Client: What surface does this antibody Fv cover?

Consultant: A largely helical face, with adjoining strands and loops, of a putative pterin-4-alpha-carbinolamine dehydratase from Actinomycetes. All structures and binding effects here are computed, not measured.

Client: The target sequence is: MLSDDEVARALQDLTGWTGDARSISRTWTVKGFNGAVQLANVVAWAANRANHHPDIRIHDYKCVTVTSLTHDEGGTTEHDLALARRLNGILDA

The starting Fv, numbered sequentially along each chain, is: VH: EVQLVQSGAEVKKPGSSVKVSCKASGGNSIDYSVSWVRQAPGQGLEWMGVIIAALDRTNYAQKFQGRVTITADESTSTAYMELSSLRSEDTAVYYCARLFFSPEENTLELYWGQGTLVTVSS VL: NFMLTQPHSVSESPGKTVTISCTRSSGIIAHYSVQWYQQRPGSAPTTVIYDDKYRPSGVPDRFSGSIDSSSNSASLTISGLKTEDEADYYCQSGDFVQKVYVFGGGTKLTVL

What does swapping light-chain tyrosine 101 to arginine, in CDR-L3, do?

Consultant: Predicted binding is improved. Tyrosine rests against target Ala93, whereas arginine hydrogen-bonds to the backbone of target Gly89 and Ala93. Carbonyls exposed near a helix end can suit such a donor, though removing the ring may also matter. This variant becomes the parent, the design on which the next swap is made.

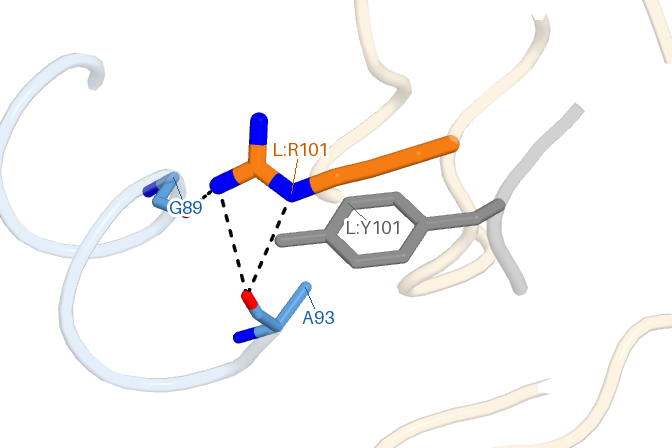
Light-chain tyrosine 101 (gray) to arginine (orange), with target Gly89 and Ala93 (blue). These views use one predicted model apiece and draw its polar contacts as dashes; the discussion ignores those that don't recur across predictions.

Client: And light-chain aspartate 52 to asparagine, in CDR-L2?

Consultant: That is predicted to be neutral. The uncharged amide gives up a salt bridge to target Arg86 and finds no lasting partner, suggesting that the bridge contributes little overall. The parent stays.

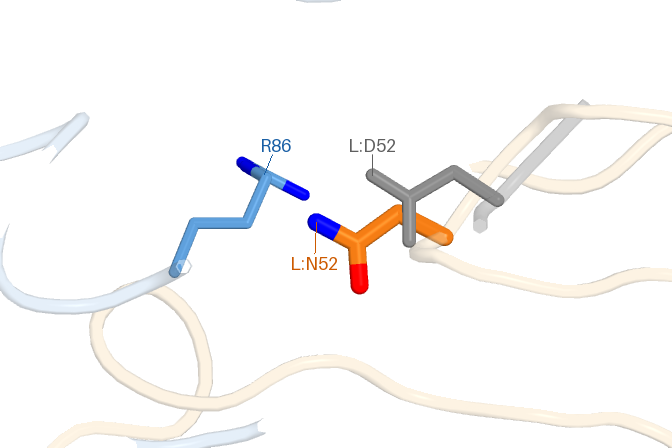
Light-chain aspartate 52 to asparagine, with target Arg86.

Client: What about heavy-chain tyrosine 32 to leucine, in CDR-H1?

Consultant: It ranks higher and is carried forward. Tyrosine touches target Leu91 and hydrogen-bonds to its backbone; leucine instead sits against target Val42. A backbone hydrogen bond between heavy-chain Ala54 and target Lys31 also disappears. A better nonpolar fit against the helix may outweigh these losses.

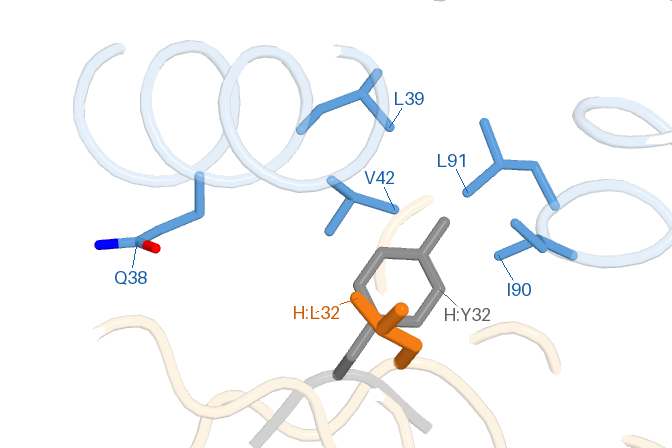
Heavy-chain tyrosine 32 to leucine, with target Val42 and Leu91.

Client: Suppose we change light-chain arginine 101 to valine?

Consultant: Predicted binding is unchanged, so arginine stays. Valine loses the backbone hydrogen bonds and only grazes target Ala93. Heavy-chain Val50 also parts from target Ala93, and light-chain Phe96 from target Gly89. The earlier gain may therefore owe more to removing tyrosine than to arginine's bonds.

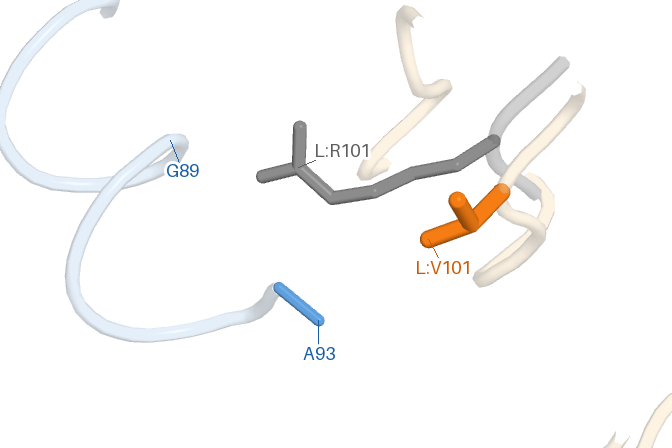
Light-chain arginine 101 to valine, with target Gly89 and Ala93.

Client: How does light-chain valine 97 to threonine fare, in CDR-L3?

Consultant: It ranks level with the parent, which keeps valine. Valine leans on target Asp13, while the similarly sized, more polar threonine merely brushes target Gln12, Asp13 and Thr15. Its hydroxyl gains no steady hydrogen bond.

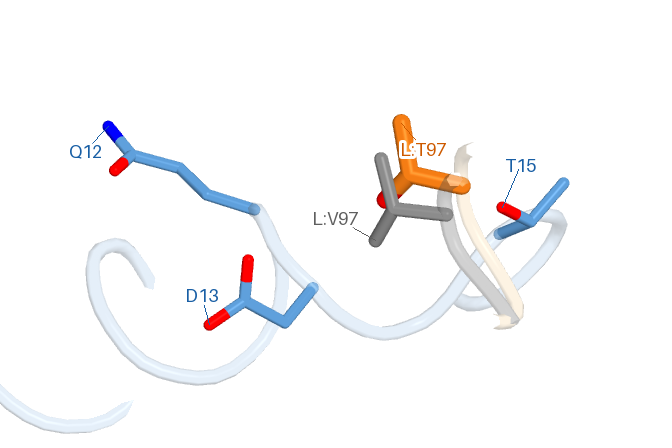
Light-chain valine 97 to threonine, with target Gln12, Asp13 and Thr15.

Client: This step changes light-chain aspartate 51 to glutamate, in CDR-L2. What happens?

Consultant: Affinity is expected to stay about the same. Aspartate lies against target Arg86 and forms a salt bridge with it; the longer glutamate pairs with target Arg49 instead. One charge pair plausibly replaces the other. Aspartate remains.

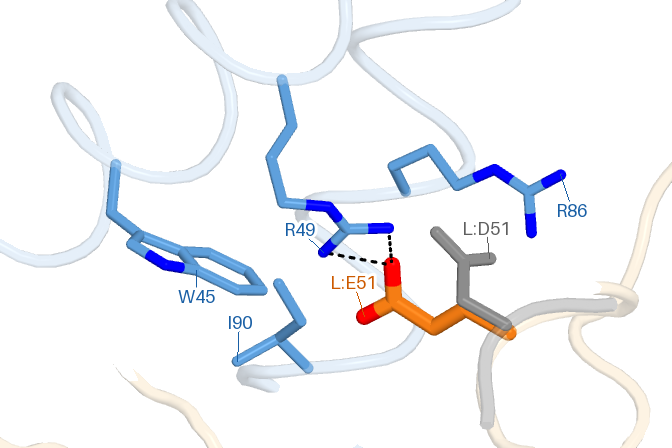
Light-chain aspartate 51 to glutamate, with target Arg49 and Arg86.

Client: And heavy-chain leucine 99 to alanine, in CDR-H3?

Consultant: The swap is predicted to be deleterious and is dropped. Leucine only skims target Ile90, and alanine makes no stable contact. Elsewhere, heavy-chain Leu32 loses target Val42, heavy-chain Leu108 loses target Ile90, and light-chain Arg101 loses its bond to target Gly89. Leucine's bulk probably holds neighboring binding residues in place.

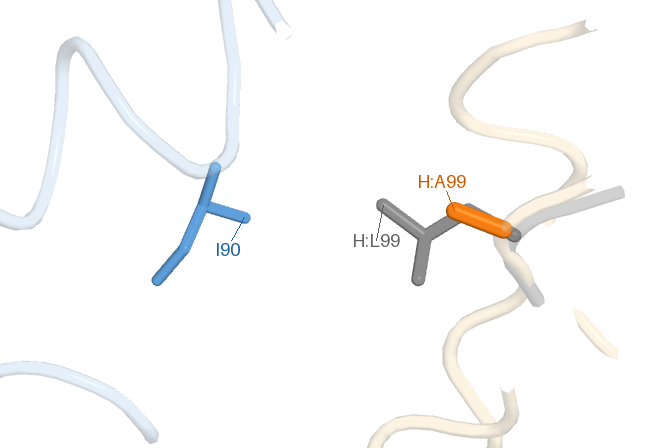
Heavy-chain leucine 99 to alanine, with target Ile90.

Client: What comes of heavy-chain alanine 54 to isoleucine, in CDR-H2?

Consultant: Predicted binding is stronger, and isoleucine joins the parent. Alanine scarcely reaches target Thr29, Val30 and Lys31, whereas isoleucine settles against target Leu39. The larger branched side chain likely buries nonpolar surface that a methyl group leaves open.

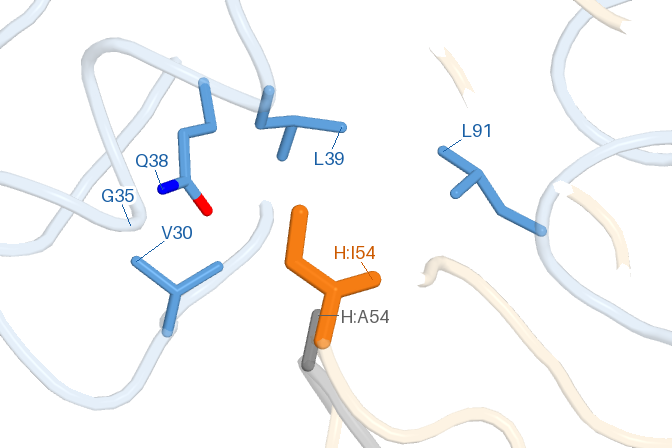
Heavy-chain alanine 54 to isoleucine, with target Val30 and Leu39.

Client: How about heavy-chain isoleucine 30 to tyrosine, in CDR-H1?

Consultant: The prediction is neutral, so isoleucine stays. Both side chains lie against target Gln38, and the ring and hydroxyl find no additional partner.

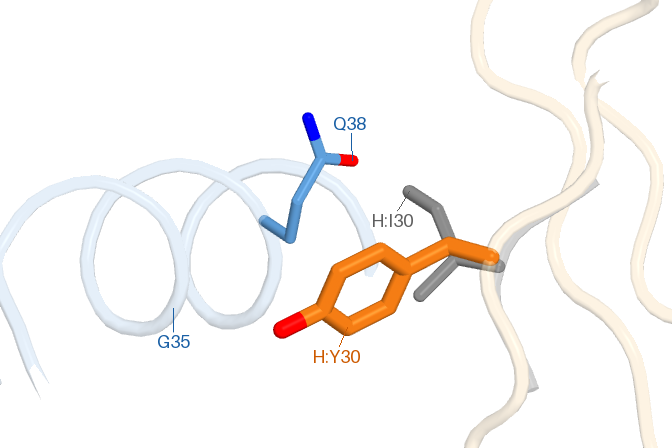
Heavy-chain isoleucine 30 to tyrosine, with target Gly35 and Gln38.

Client: What does heavy-chain leucine 55 to tyrosine do, in CDR-H2?

Consultant: It ranks lower, and leucine is retained. Leucine nestles against target Trp28 and Leu91. Tyrosine touches target Trp28 and Val30, and hydrogen-bonds to target Asp92 and the Leu91 backbone. Heavy-chain Ala53 gains a backbone hydrogen bond to target Lys31, and heavy-chain Arg57 no longer sits near the like-charged target Arg26. These changes look favorable and do not explain the result; accommodating a bulky, polar ring may cost more than they return.

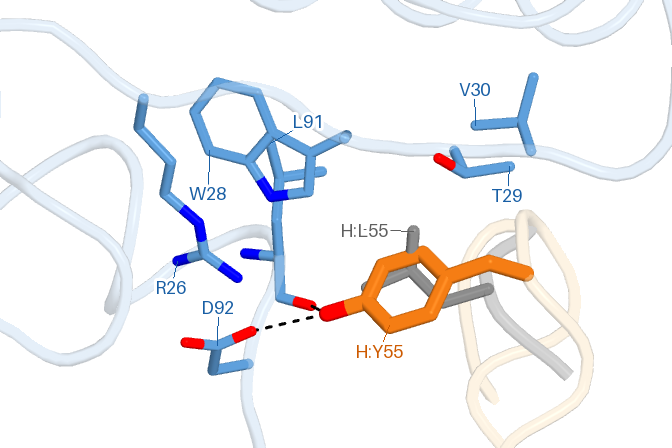
Heavy-chain leucine 55 to tyrosine, with target Trp28, Val30, Leu91 and Asp92.

Client: And heavy-chain leucine 55 to isoleucine?

Consultant: Here predicted binding is unchanged, and the parent stands. Isoleucine keeps the contact with target Trp28 but not Leu91. An aliphatic side chain of this size against the tryptophan seems sufficient.

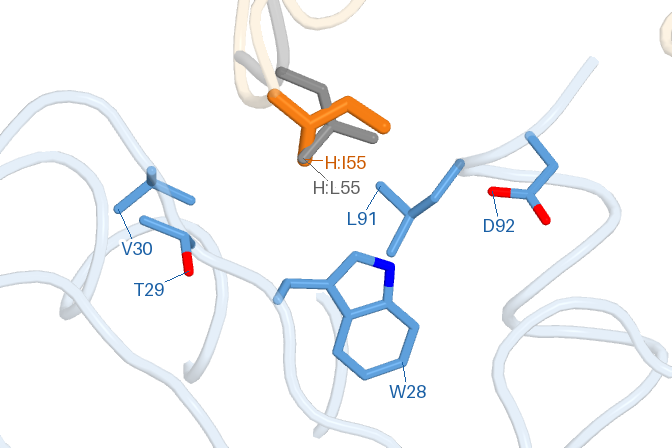
Heavy-chain leucine 55 to isoleucine, with target Trp28 and Leu91.

Client: What about heavy-chain alanine 53 to leucine, in the same loop?

Consultant: This swap is expected to enhance affinity and enters the parent. Alanine has no persistent target contact, and leucine only grazes target Lys31. Meanwhile, heavy-chain Ile52 shifts from target Asp92 to Ala93. The loop may settle differently, but the direct contacts do not explain the gain.

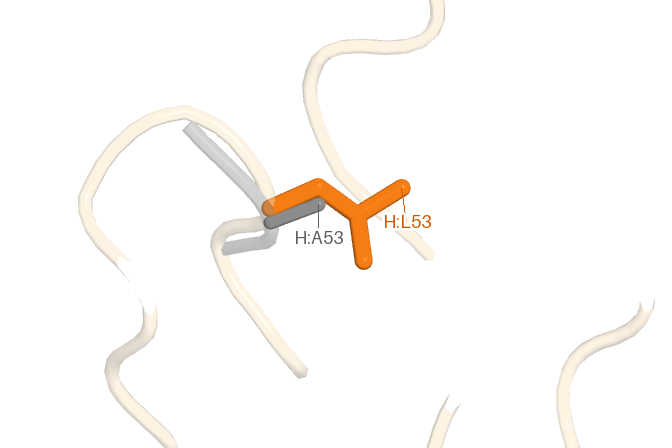
Heavy-chain alanine 53 to leucine, with no target residue close enough to draw.

Client: Suppose we change heavy-chain isoleucine 54 to phenylalanine?

Consultant: Predicted binding is weaker, so isoleucine stays. It touches target Gln38 and Leu39, while the ring reaches target Val30, Leu39 and Leu91. Heavy-chain Ile52 regains target Asp92, and backbone hydrogen bonds form from heavy-chain Leu53 to target Lys31 and light-chain Phe96 to target Thr15. However, heavy-chain Leu55 loses target Leu91, and light-chain Lys99 loses target Asp92. The ring may crowd its neighbors.

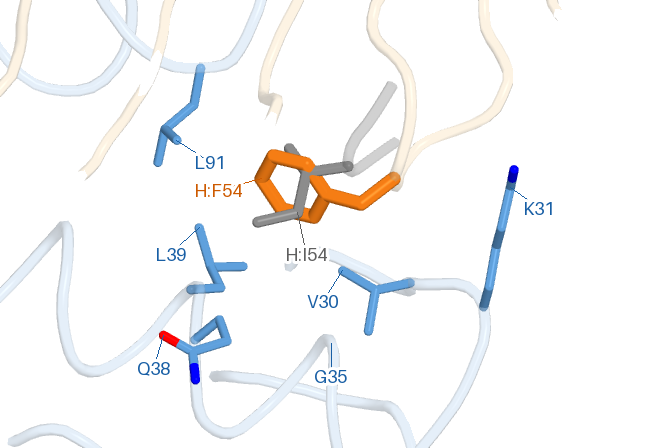
Heavy-chain isoleucine 54 to phenylalanine, with target Val30, Gln38, Leu39 and Leu91.

Client: How does heavy-chain arginine 57 to tyrosine fare, also in CDR-H2?

Consultant: It is expected to reduce affinity and is set aside. Tyrosine removes the positive charge near target Arg26 but finds no steady partner. The same backbone bonds to target Lys31 and Thr15 appear, and light-chain Tyr50 meets target Trp45. Yet heavy-chain Ile52 and Leu55 both leave target Leu91, and heavy-chain Asn59 loses its hydrogen bond to the target Asp92 backbone. Loosening this loop's hold may outweigh any relief of repulsion.

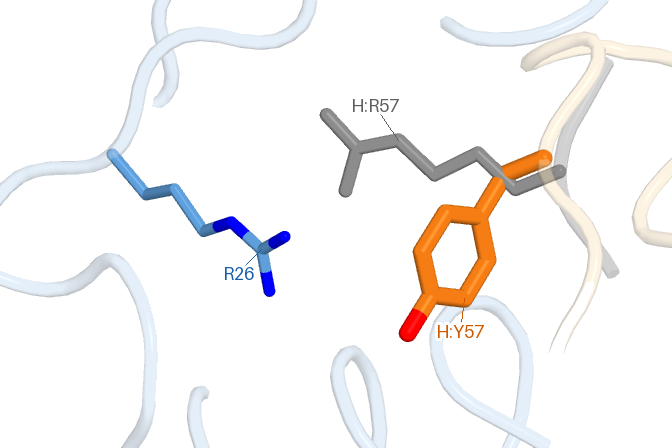
Heavy-chain arginine 57 to tyrosine, with target Arg26.

Client: And light-chain histidine 31 to tyrosine, in CDR-L1?

Consultant: The two rank about equally, and histidine remains. Either ring rests on target Arg85, suggesting that both offer an adequate flat surface.

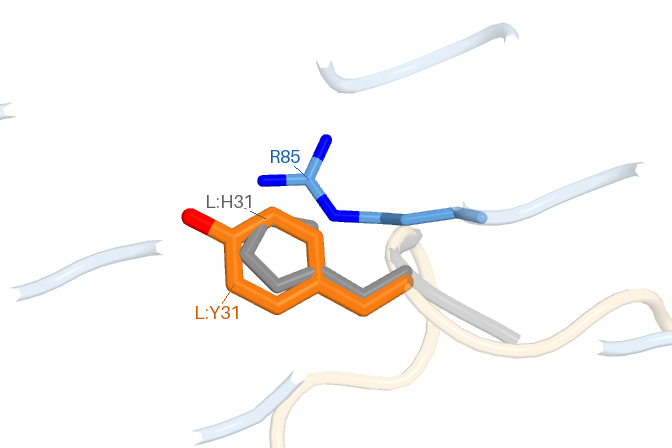
Light-chain histidine 31 to tyrosine, with target Arg85.

Client: This step takes heavy-chain isoleucine 54 to valine. What happens?

Consultant: It is predicted to be neutral, leaving isoleucine in place. Valine trades target Gln38 and Leu39 for Val30, while heavy-chain Arg57 gains a salt bridge to target Asp92. A smaller branched side chain appears to serve, perhaps helped by that bridge.

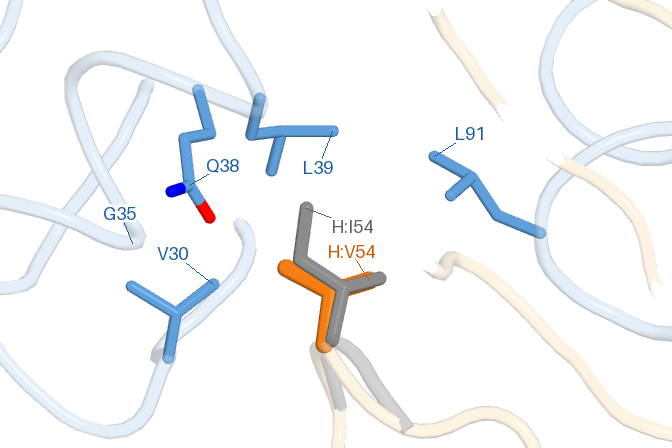
Heavy-chain isoleucine 54 to valine, with target Val30, Gln38 and Leu39.

Client: What about heavy-chain phenylalanine 101 to tyrosine, in CDR-H3?

Consultant: Predicted binding is unchanged, and phenylalanine stays. Both rings cover target Val42 and Trp45, although tyrosine loses target Asn41. The shared nonpolar contact probably matters most.

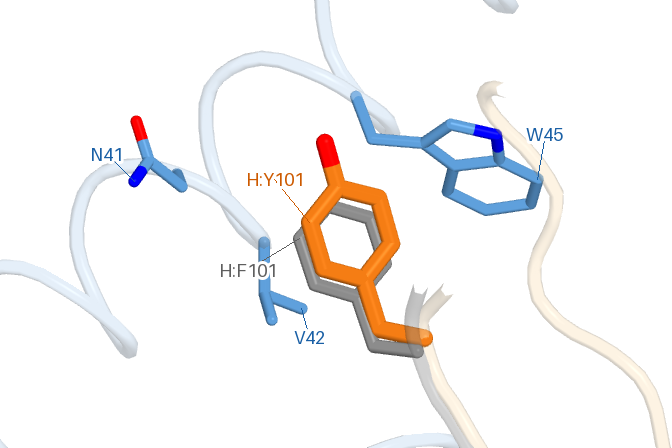
Heavy-chain phenylalanine 101 to tyrosine, with target Asn41, Val42 and Trp45.

Client: Which design ranks highest overall?

Consultant: The one combining light-chain Arg101 with heavy-chain Leu32, Leu53 and Ile54. It ranks far higher than the start, and its interface is predicted with confidence.

Its sequence is: VH: EVQLVQSGAEVKKPGSSVKVSCKASGGNSIDLSVSWVRQAPGQGLEWMGVIILILDRTNYAQKFQGRVTITADESTSTAYMELSSLRSEDTAVYYCARLFFSPEENTLELYWGQGTLVTVSS VL: NFMLTQPHSVSESPGKTVTISCTRSSGIIAHYSVQWYQQRPGSAPTTVIYDDKYRPSGVPDRFSGSIDSSSNSASLTISGLKTEDEADYYCQSGDFVQKVRVFGGGTKLTVL

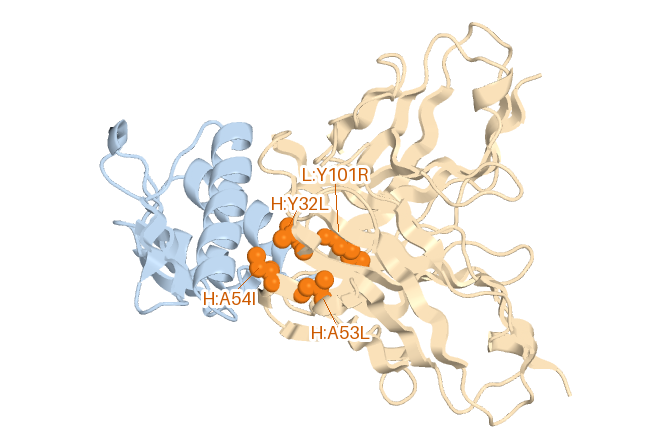
The final complex, with the target pale blue, the binder pale orange and side chains differing from the start as orange spheres.

Client: What does this target want from a binder?

Consultant: The predictions favor medium-sized aliphatic side chains at heavy-chain 32, 54 and 55, against target Val42, Leu39, Trp28 and Leu91. Heavy-chain Phe101 and Leu108 extend that nonpolar cover over target Trp45. Leucine is favored over alanine at heavy-chain 53 and 99, apparently for structural support.

On the light chain, arginine or valine suits position 101 near target Ala93, either acidic residue at 51 can pair with a target arginine, and histidine or tyrosine at 31 can cover target Arg85.

The predictions argue against tyrosine at light-chain 101 or heavy-chain 32, 55 and 57, and phenylalanine at heavy-chain 54, even where the ring brings extra contacts or removes an apparent charge conflict.